Researcher: The target is a tyrosine specific protein phosphatases domain-containing protein from Cytophagales.

Target sequence: MALNYNFIQILDAGKLALSQRPKVKEIKDLVSADCDRVVTILSVKDRPQNIGVEAEACGMQWHWLKVANAGKITDQEHLLFKSMVHTIYDAILDNQSVLVHCSAGLHRTGMFAYALLRQANLDREEALEIIKQMRPATQEALEEKYLSLAEGLY

Starting minibinder: QPLSVADYYYDLFLRDFVRQVGRRRRQQRAGGAGAAAALDELFDEFDQVHDEVEALAADADDDDDEVQRQIARIFAQFFQRLQ

Predicted starting complex, target first:
Amino acid sequence: MALNYNFIQILDAGKLALSQRPKVKEIKDLVSADCDRVVTILSVKDRPQNIGVEAEACGMQWHWLKVANAGKITDQEHLLFKSMVHTIYDAILDNQSVLVHCSAGLHRTGMFAYALLRQANLDREEALEIIKQMRPATQEALEEKYLSLAEGLY
Amino acid sequence: QPLSVADYYYDLFLRDFVRQVGRRRRQQRAGGAGAAAALDELFDEFDQVHDEVEALAADADDDDDEVQRQIARIFAQFFQRLQ
């Protein structure tokens, strides 16, 4: 089954796409899509290092945001999440294309995308419409509690 | 914090992954017939191992020793098959 993603241009600059966890055999295809960075929002026990090794071997930059549970973000994870949102926002302003994923690509990935778009001064309606364009399932999964949490992550 | 036995064998599995992919890519650059198919087969095998481990881990606590030993065996068997 092929990884499904849609890169959407942000602020007339770089692009953002959302997906589920890729298989290692799918990572080379991101190079063909001009992806520059992969953000993996998974815990240590998910052993995502195979993603990072292959992404970097293909010439992309890999970021590991160690967050296990979208509904229970610790103070340490909160700081890491904010820092990553700002880092990726800056990369997009530098015309880079970034794929963001977690396991199913729903809650952690959706919260990340929402926080980033809010950092970009898009309001809630505008941010959710862009997320829907990237991946409708992710937009549908963003219940009020996740949106409220994400308002503190930028 | 000390590595679990599963984490130890995951490190071996990951090192082997890097080595095997590098070998296949060098063969592909040298024009070897079938090198692209061999790389795809290697990726399929690595992904199958991760899927199998993920399925075991989904039903277990982190400190379930039997599950951790099963996970370690899966990684170790893959490592041994390639050497």

Modeller: All structures and mutation effects here are computed predictions, not measurements.

Researcher: What do F17->E and F43->I do? Both binder phenylalanines rest against target V24 and E54, with F17 also touching V53 and F43 touching K25.

Modeller: The predicted effect is strongly negative, with no reliable placement of the binder. A glutamate probably suits neither the target's valines nor its acidic E54, though either mutation could be responsible.

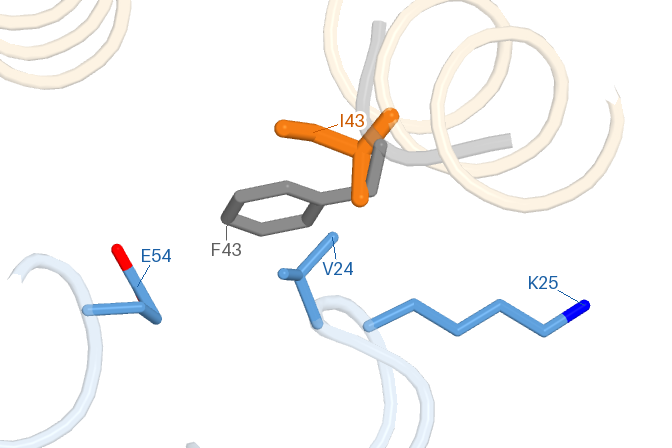
F43->I overlaid on the parent's pose, with the old side chain gray, the new one orange, and target V24, K25 and E54 blue. Here and below, any dashes link polar atoms that lie close in one sampled model; the text follows the consensus of the predictions, so the two can differ.

Researcher: And A6->T with L14->V? Binder A6 grazes target R47, while L14 lies against Q49, N50 and V53.

Modeller: They are predicted to impair binding severely, leaving the complex uncertain. Valine may fall short of leucine's reach, and both new residues branch near the backbone, which helices tend to disfavor.

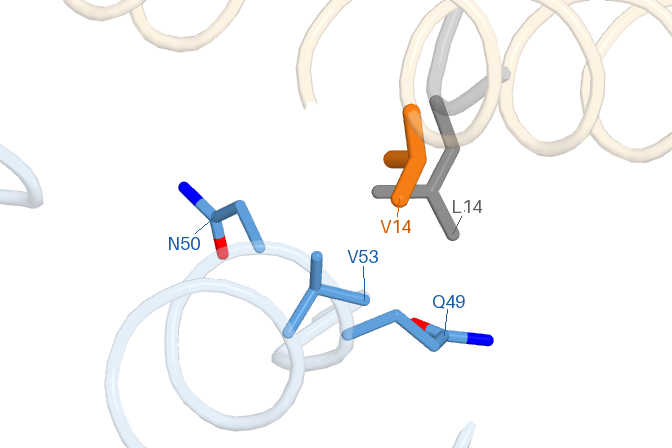
L14->V with target Q49, N50 and V53.

Researcher: Binder R25 and D44 form salt bridges with target E54 and K25, respectively. What about R25->T with D44->R?

Modeller: The predicted effect is large and negative. No dependable pose emerges, but removing one charge and reversing the other would plausibly break both bridges.

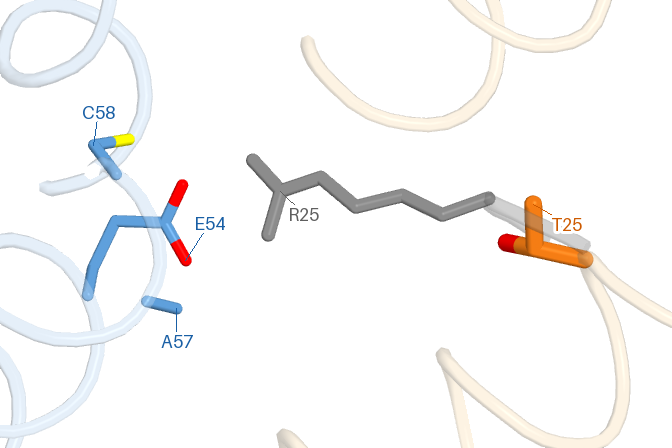
R25->T on the parent's pose, with target E54, A57 and C58.

Researcher: How about F43->L with H50->E? Binder F43 touches target V24, K25 and E54, while H50 contacts target R47 and hydrogen-bonds to N50.

Modeller: This pair is predicted to impair binding greatly. The new contacts are unclear, and the two mutations' contributions cannot be separated.

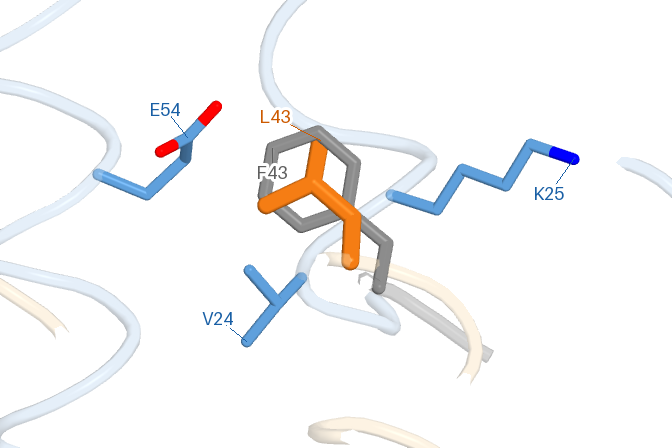
F43->L with target V24, K25 and E54.

Researcher: Binder D47 sits against target K23 and V24 and hydrogen-bonds to the backbone of V24 and K25. What does D47->G do?

Modeller: Its predicted effect is strongly negative, and the binder has no clear position. Glycine lacks the carboxylate that accepts those hydrogen bonds, and it may also loosen the second helix.

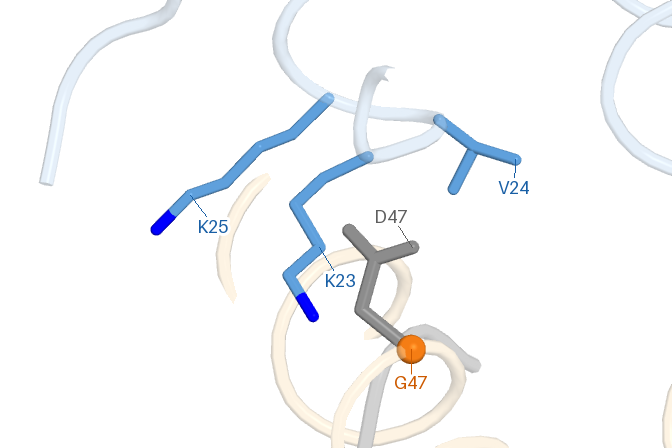
D47->G on the parent's pose, with target K23, V24 and K25.

Researcher: What if F17->I and F43->R replace the binder's two rings over target V24 and E54?

Modeller: That is predicted to impair binding sharply, with no trustworthy arrangement. A smaller side chain and a charged one may cover this partly nonpolar patch poorly.

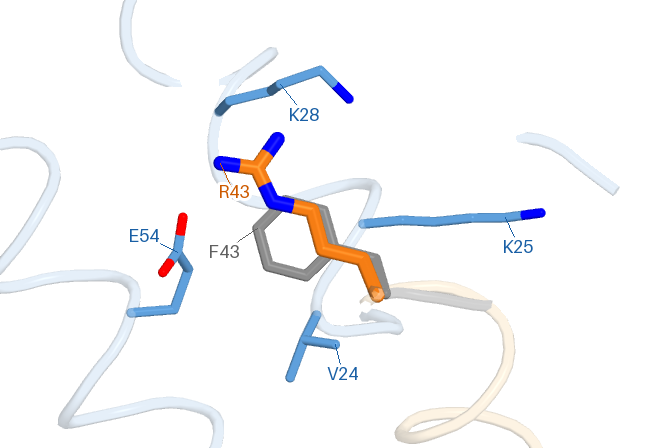
F43->R on the parent's pose, with target V24, K25, K28 and E54.

Researcher: And F17->E with F46->P? Binder F17 covers target V24, V53 and E54, whereas F46 only brushes V24.

Modeller: The predicted effect is heavily negative, and the pose is unresolved. Charge beside the valines could be costly, as could a proline disrupting the second helix.

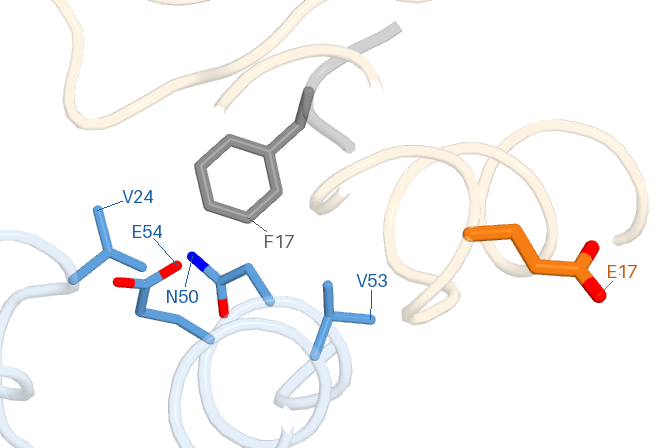
F17->E on the parent's pose, with target V24, N50, V53 and E54.

Researcher: F75, on the binder's third helix, leans on target R47. How does F75->H fare?

Modeller: It is predicted to impair binding severely. The contacts are uncertain, but a smaller, more polar ring may offer the arginine a poorer surface.

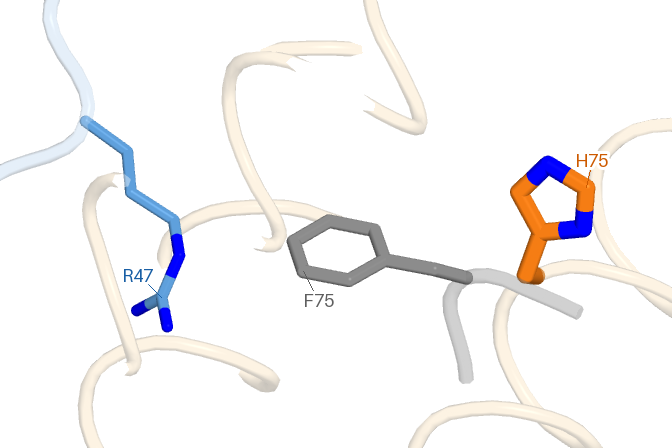
F75->H on the parent's pose, with target R47.

Researcher: What about H50->M? This binder histidine touches target R47 and N50, hydrogen-bonding to the latter.

Modeller: The predicted effect is strongly positive, and this variant becomes the parent. Methionine stays against target N50 but loses the hydrogen bond and the R47 contact, so contacts alone don't explain the gain. Perhaps a flexible, nonpolar chain fits more comfortably here.

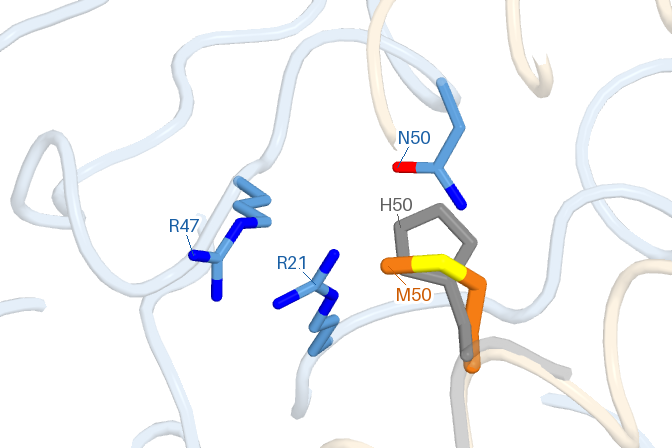
H50->M with target R21, R47 and N50.

Researcher: On that parent, what do V21->R and F43->I do? Binder V21 skims target E54, and F43 meets V24, K25 and E54.

Modeller: Together they are predicted to impair binding greatly, with no convincing pose. Both variants containing F43->I fare badly, so its shape may be unsuitable, but neither isolates it.

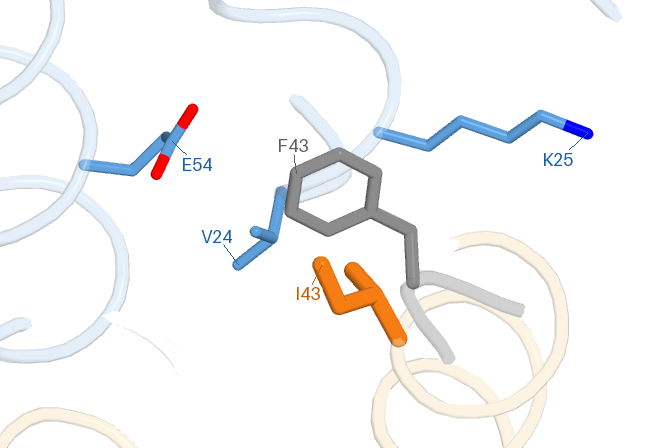
F43->I on the parent's pose, with target V24, K25 and E54.

Researcher: And A6->S with F75->Y? Both binder residues touch target R47, A6 only lightly.

Modeller: A large negative effect is predicted, and the placement is unreliable. As with histidine, added polarity at binder position 75 may be unwelcome, although the serine could contribute.

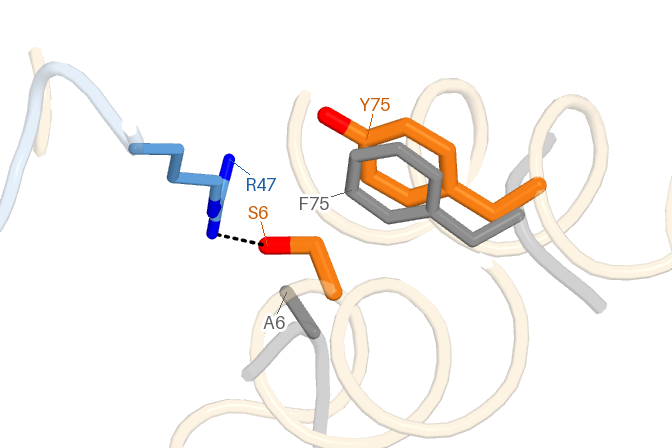
F75->Y and A6->S with target R47.

Researcher: Binder E45 has no consistent contact with the target. Does E45->A matter?

Modeller: Predicted binding is essentially unchanged, and the parent keeps E45. Alanine makes no lasting contact either, which probably explains the neutral result.

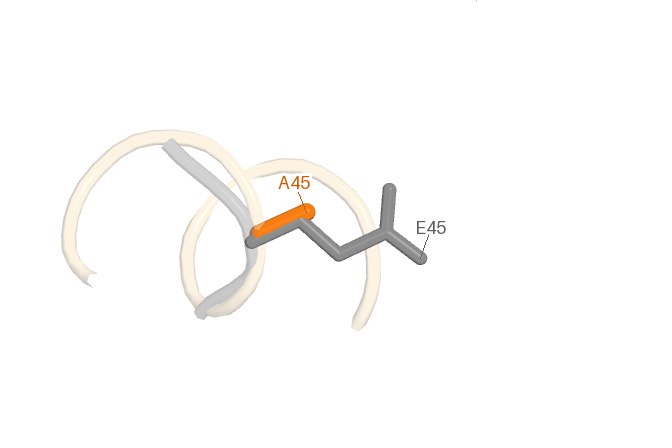
E45->A, with no target residue near enough to draw.

Researcher: What about A6->V with F43->L? Binder A6 just reaches target R47, and F43 lies over V24, K25 and E54.

Modeller: The variant is predicted to impair binding severely, and its contacts cannot be assigned. Every variant replacing A6 fares badly, hinting that alanine suits that spot, but each carries a second mutation.

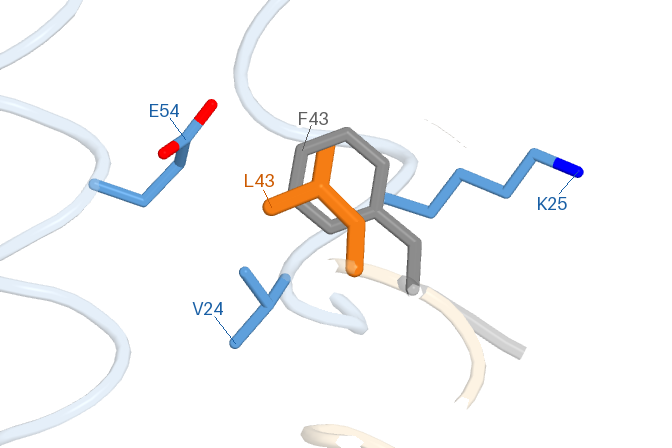
F43->L beside target V24, K25 and E54.

Researcher: Suppose F43->L, at that same patch, comes with F79->L. Binder F79, on the third helix, makes no regular target contact.

Modeller: This is predicted to improve binding, and both mutations join the parent. Binder L43 still touches target V24 and K25 but no longer E54, while L79 stays out of steady contact. Leucine is therefore acceptable at 43 in this setting. Its earlier partners may have caused those losses, or L79 may adjust the helix packing to accommodate it; the contacts don't explain the gain.

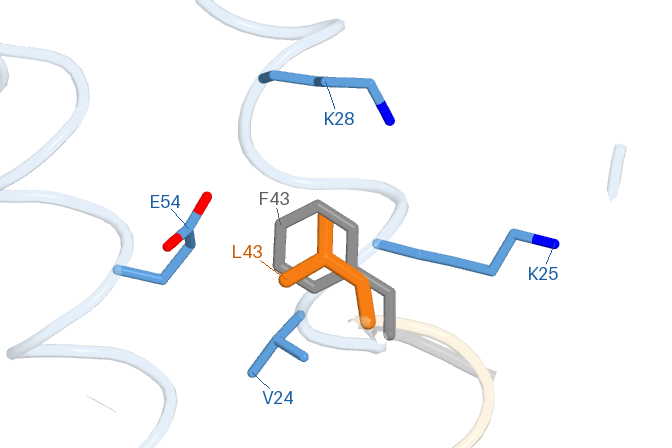
F43->L with target V24, K25, K28 and E54.

Researcher: Binder D7 forms a salt bridge with target R47, and D62, in a loop, with K45. What happens with D7->Q and D62->W?

Modeller: The predicted effect is strongly negative. The glutamine hardly reaches target R47, and the tryptophan lies against K45 and R47. That added packing apparently cannot replace two salt bridges.

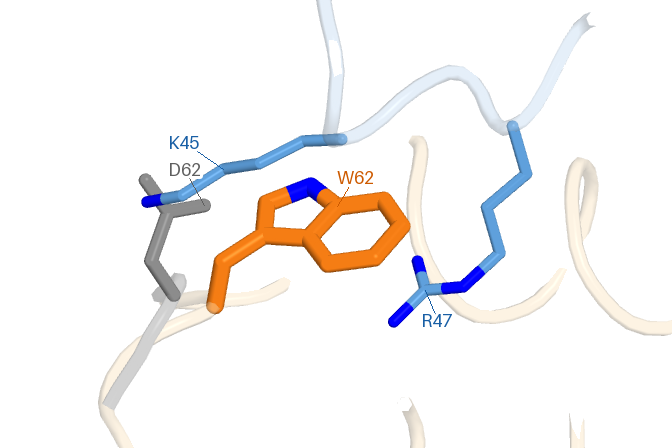
D62->W with target K45 and R47.

Researcher: And L43->R with A60->W? Binder L43 contacts target V24 and K25, while loop residue A60 grazes K45.

Modeller: They are predicted to impair binding greatly. The arginine keeps leucine's contacts and bridges to target E54, but presses near the positively charged K28. The tryptophan finds no stable contact, and binder D44 stops packing against target K25. Repulsion may outweigh the new bridge, though the tryptophan could share the blame.

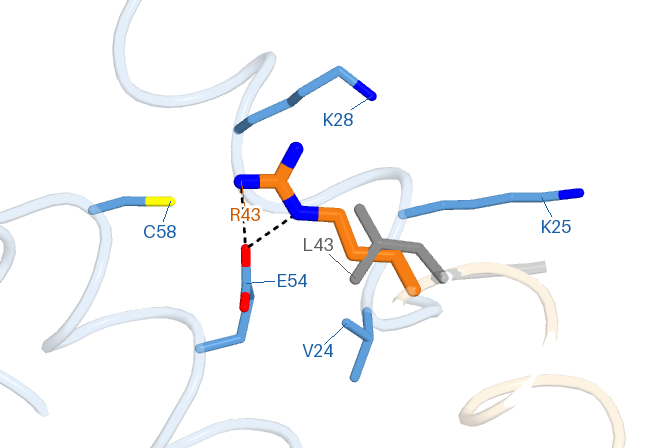
L43->R with target V24, K25, K28, E54 and C58.

Researcher: What about V21->T with E54->L? Binder V21 brushes target E54, and the binder's own E54 forms a salt bridge with target R21.

Modeller: The predicted effect is positive, so both are kept. Binder T21 still only brushes target E54, while L54 rests on target R21. Binder D44 loses its packing against target K25 but retains the salt bridge. Leucine may suit the arginine's hydrocarbon stem, though neither mutation can be credited alone.

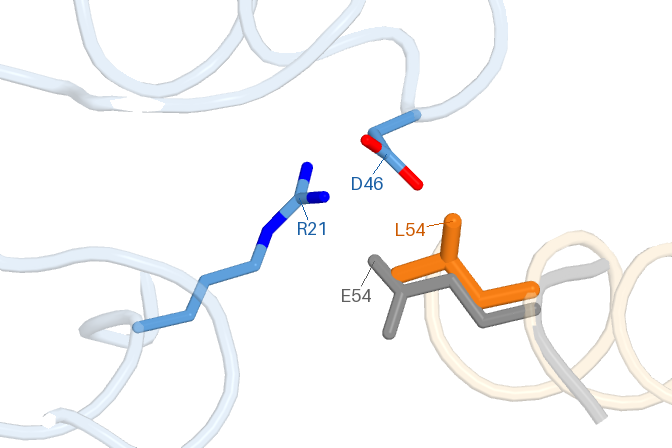
Binder E54->L with target R21 and D46.

Researcher: Which design is best overall?

Modeller: The one carrying V21->T, F43->L, H50->M, E54->L and F79->L. It has a confidently modelled interface and is predicted to bind far better than the start.

Final sequence: QPLSVADYYYDLFLRDFVRQTGRRRRQQRAGGAGAAAALDELLDEFDQVMDEVLALAADADDDDDEVQRQIARIFAQFLQRLQ

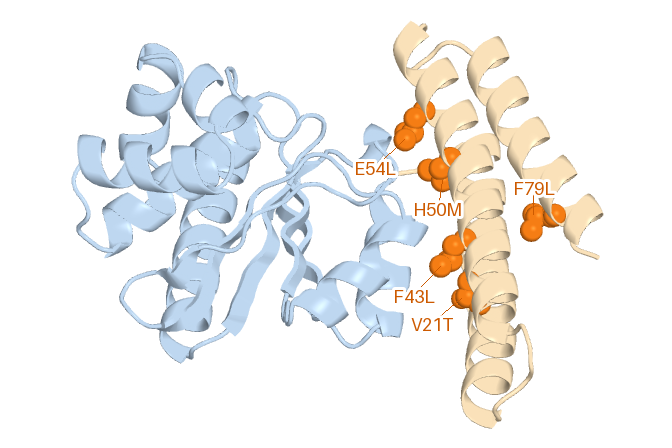
The final complex, with the target pale blue, the binder pale orange and the side chains that differ from the start as orange spheres.

Researcher: What does this target want from a binder?

Modeller: The predictions favor a nonpolar center. Binder L14, F17, V18, L43 and M50 cover the target surface around V24, N50 and V53, with binder L54 on target R21 and Y10 hydrogen-bonding to the target backbone at R47, Q49 and N50. Single mutations give the clearest preferences: methionine over histidine at binder position 50, aspartate over glycine at 47, and phenylalanine over histidine at 75, although F75 is not among the final design's main contacts.

Around that center, they favor complementary charges. Binder D7, D40, D44, D51 and D62 pair with target R47, K28, K25, K23 and K45, respectively, and binder R25 with target E54. Support for these comes from paired mutations or modelled contacts alone.

In the binder, the predictions argue against stripping or reversing those charges, putting charge at 17 or 43, enlarging A6, shortening L14, or placing glycine or proline in the second helix, though most of these cautions also rest on paired mutations.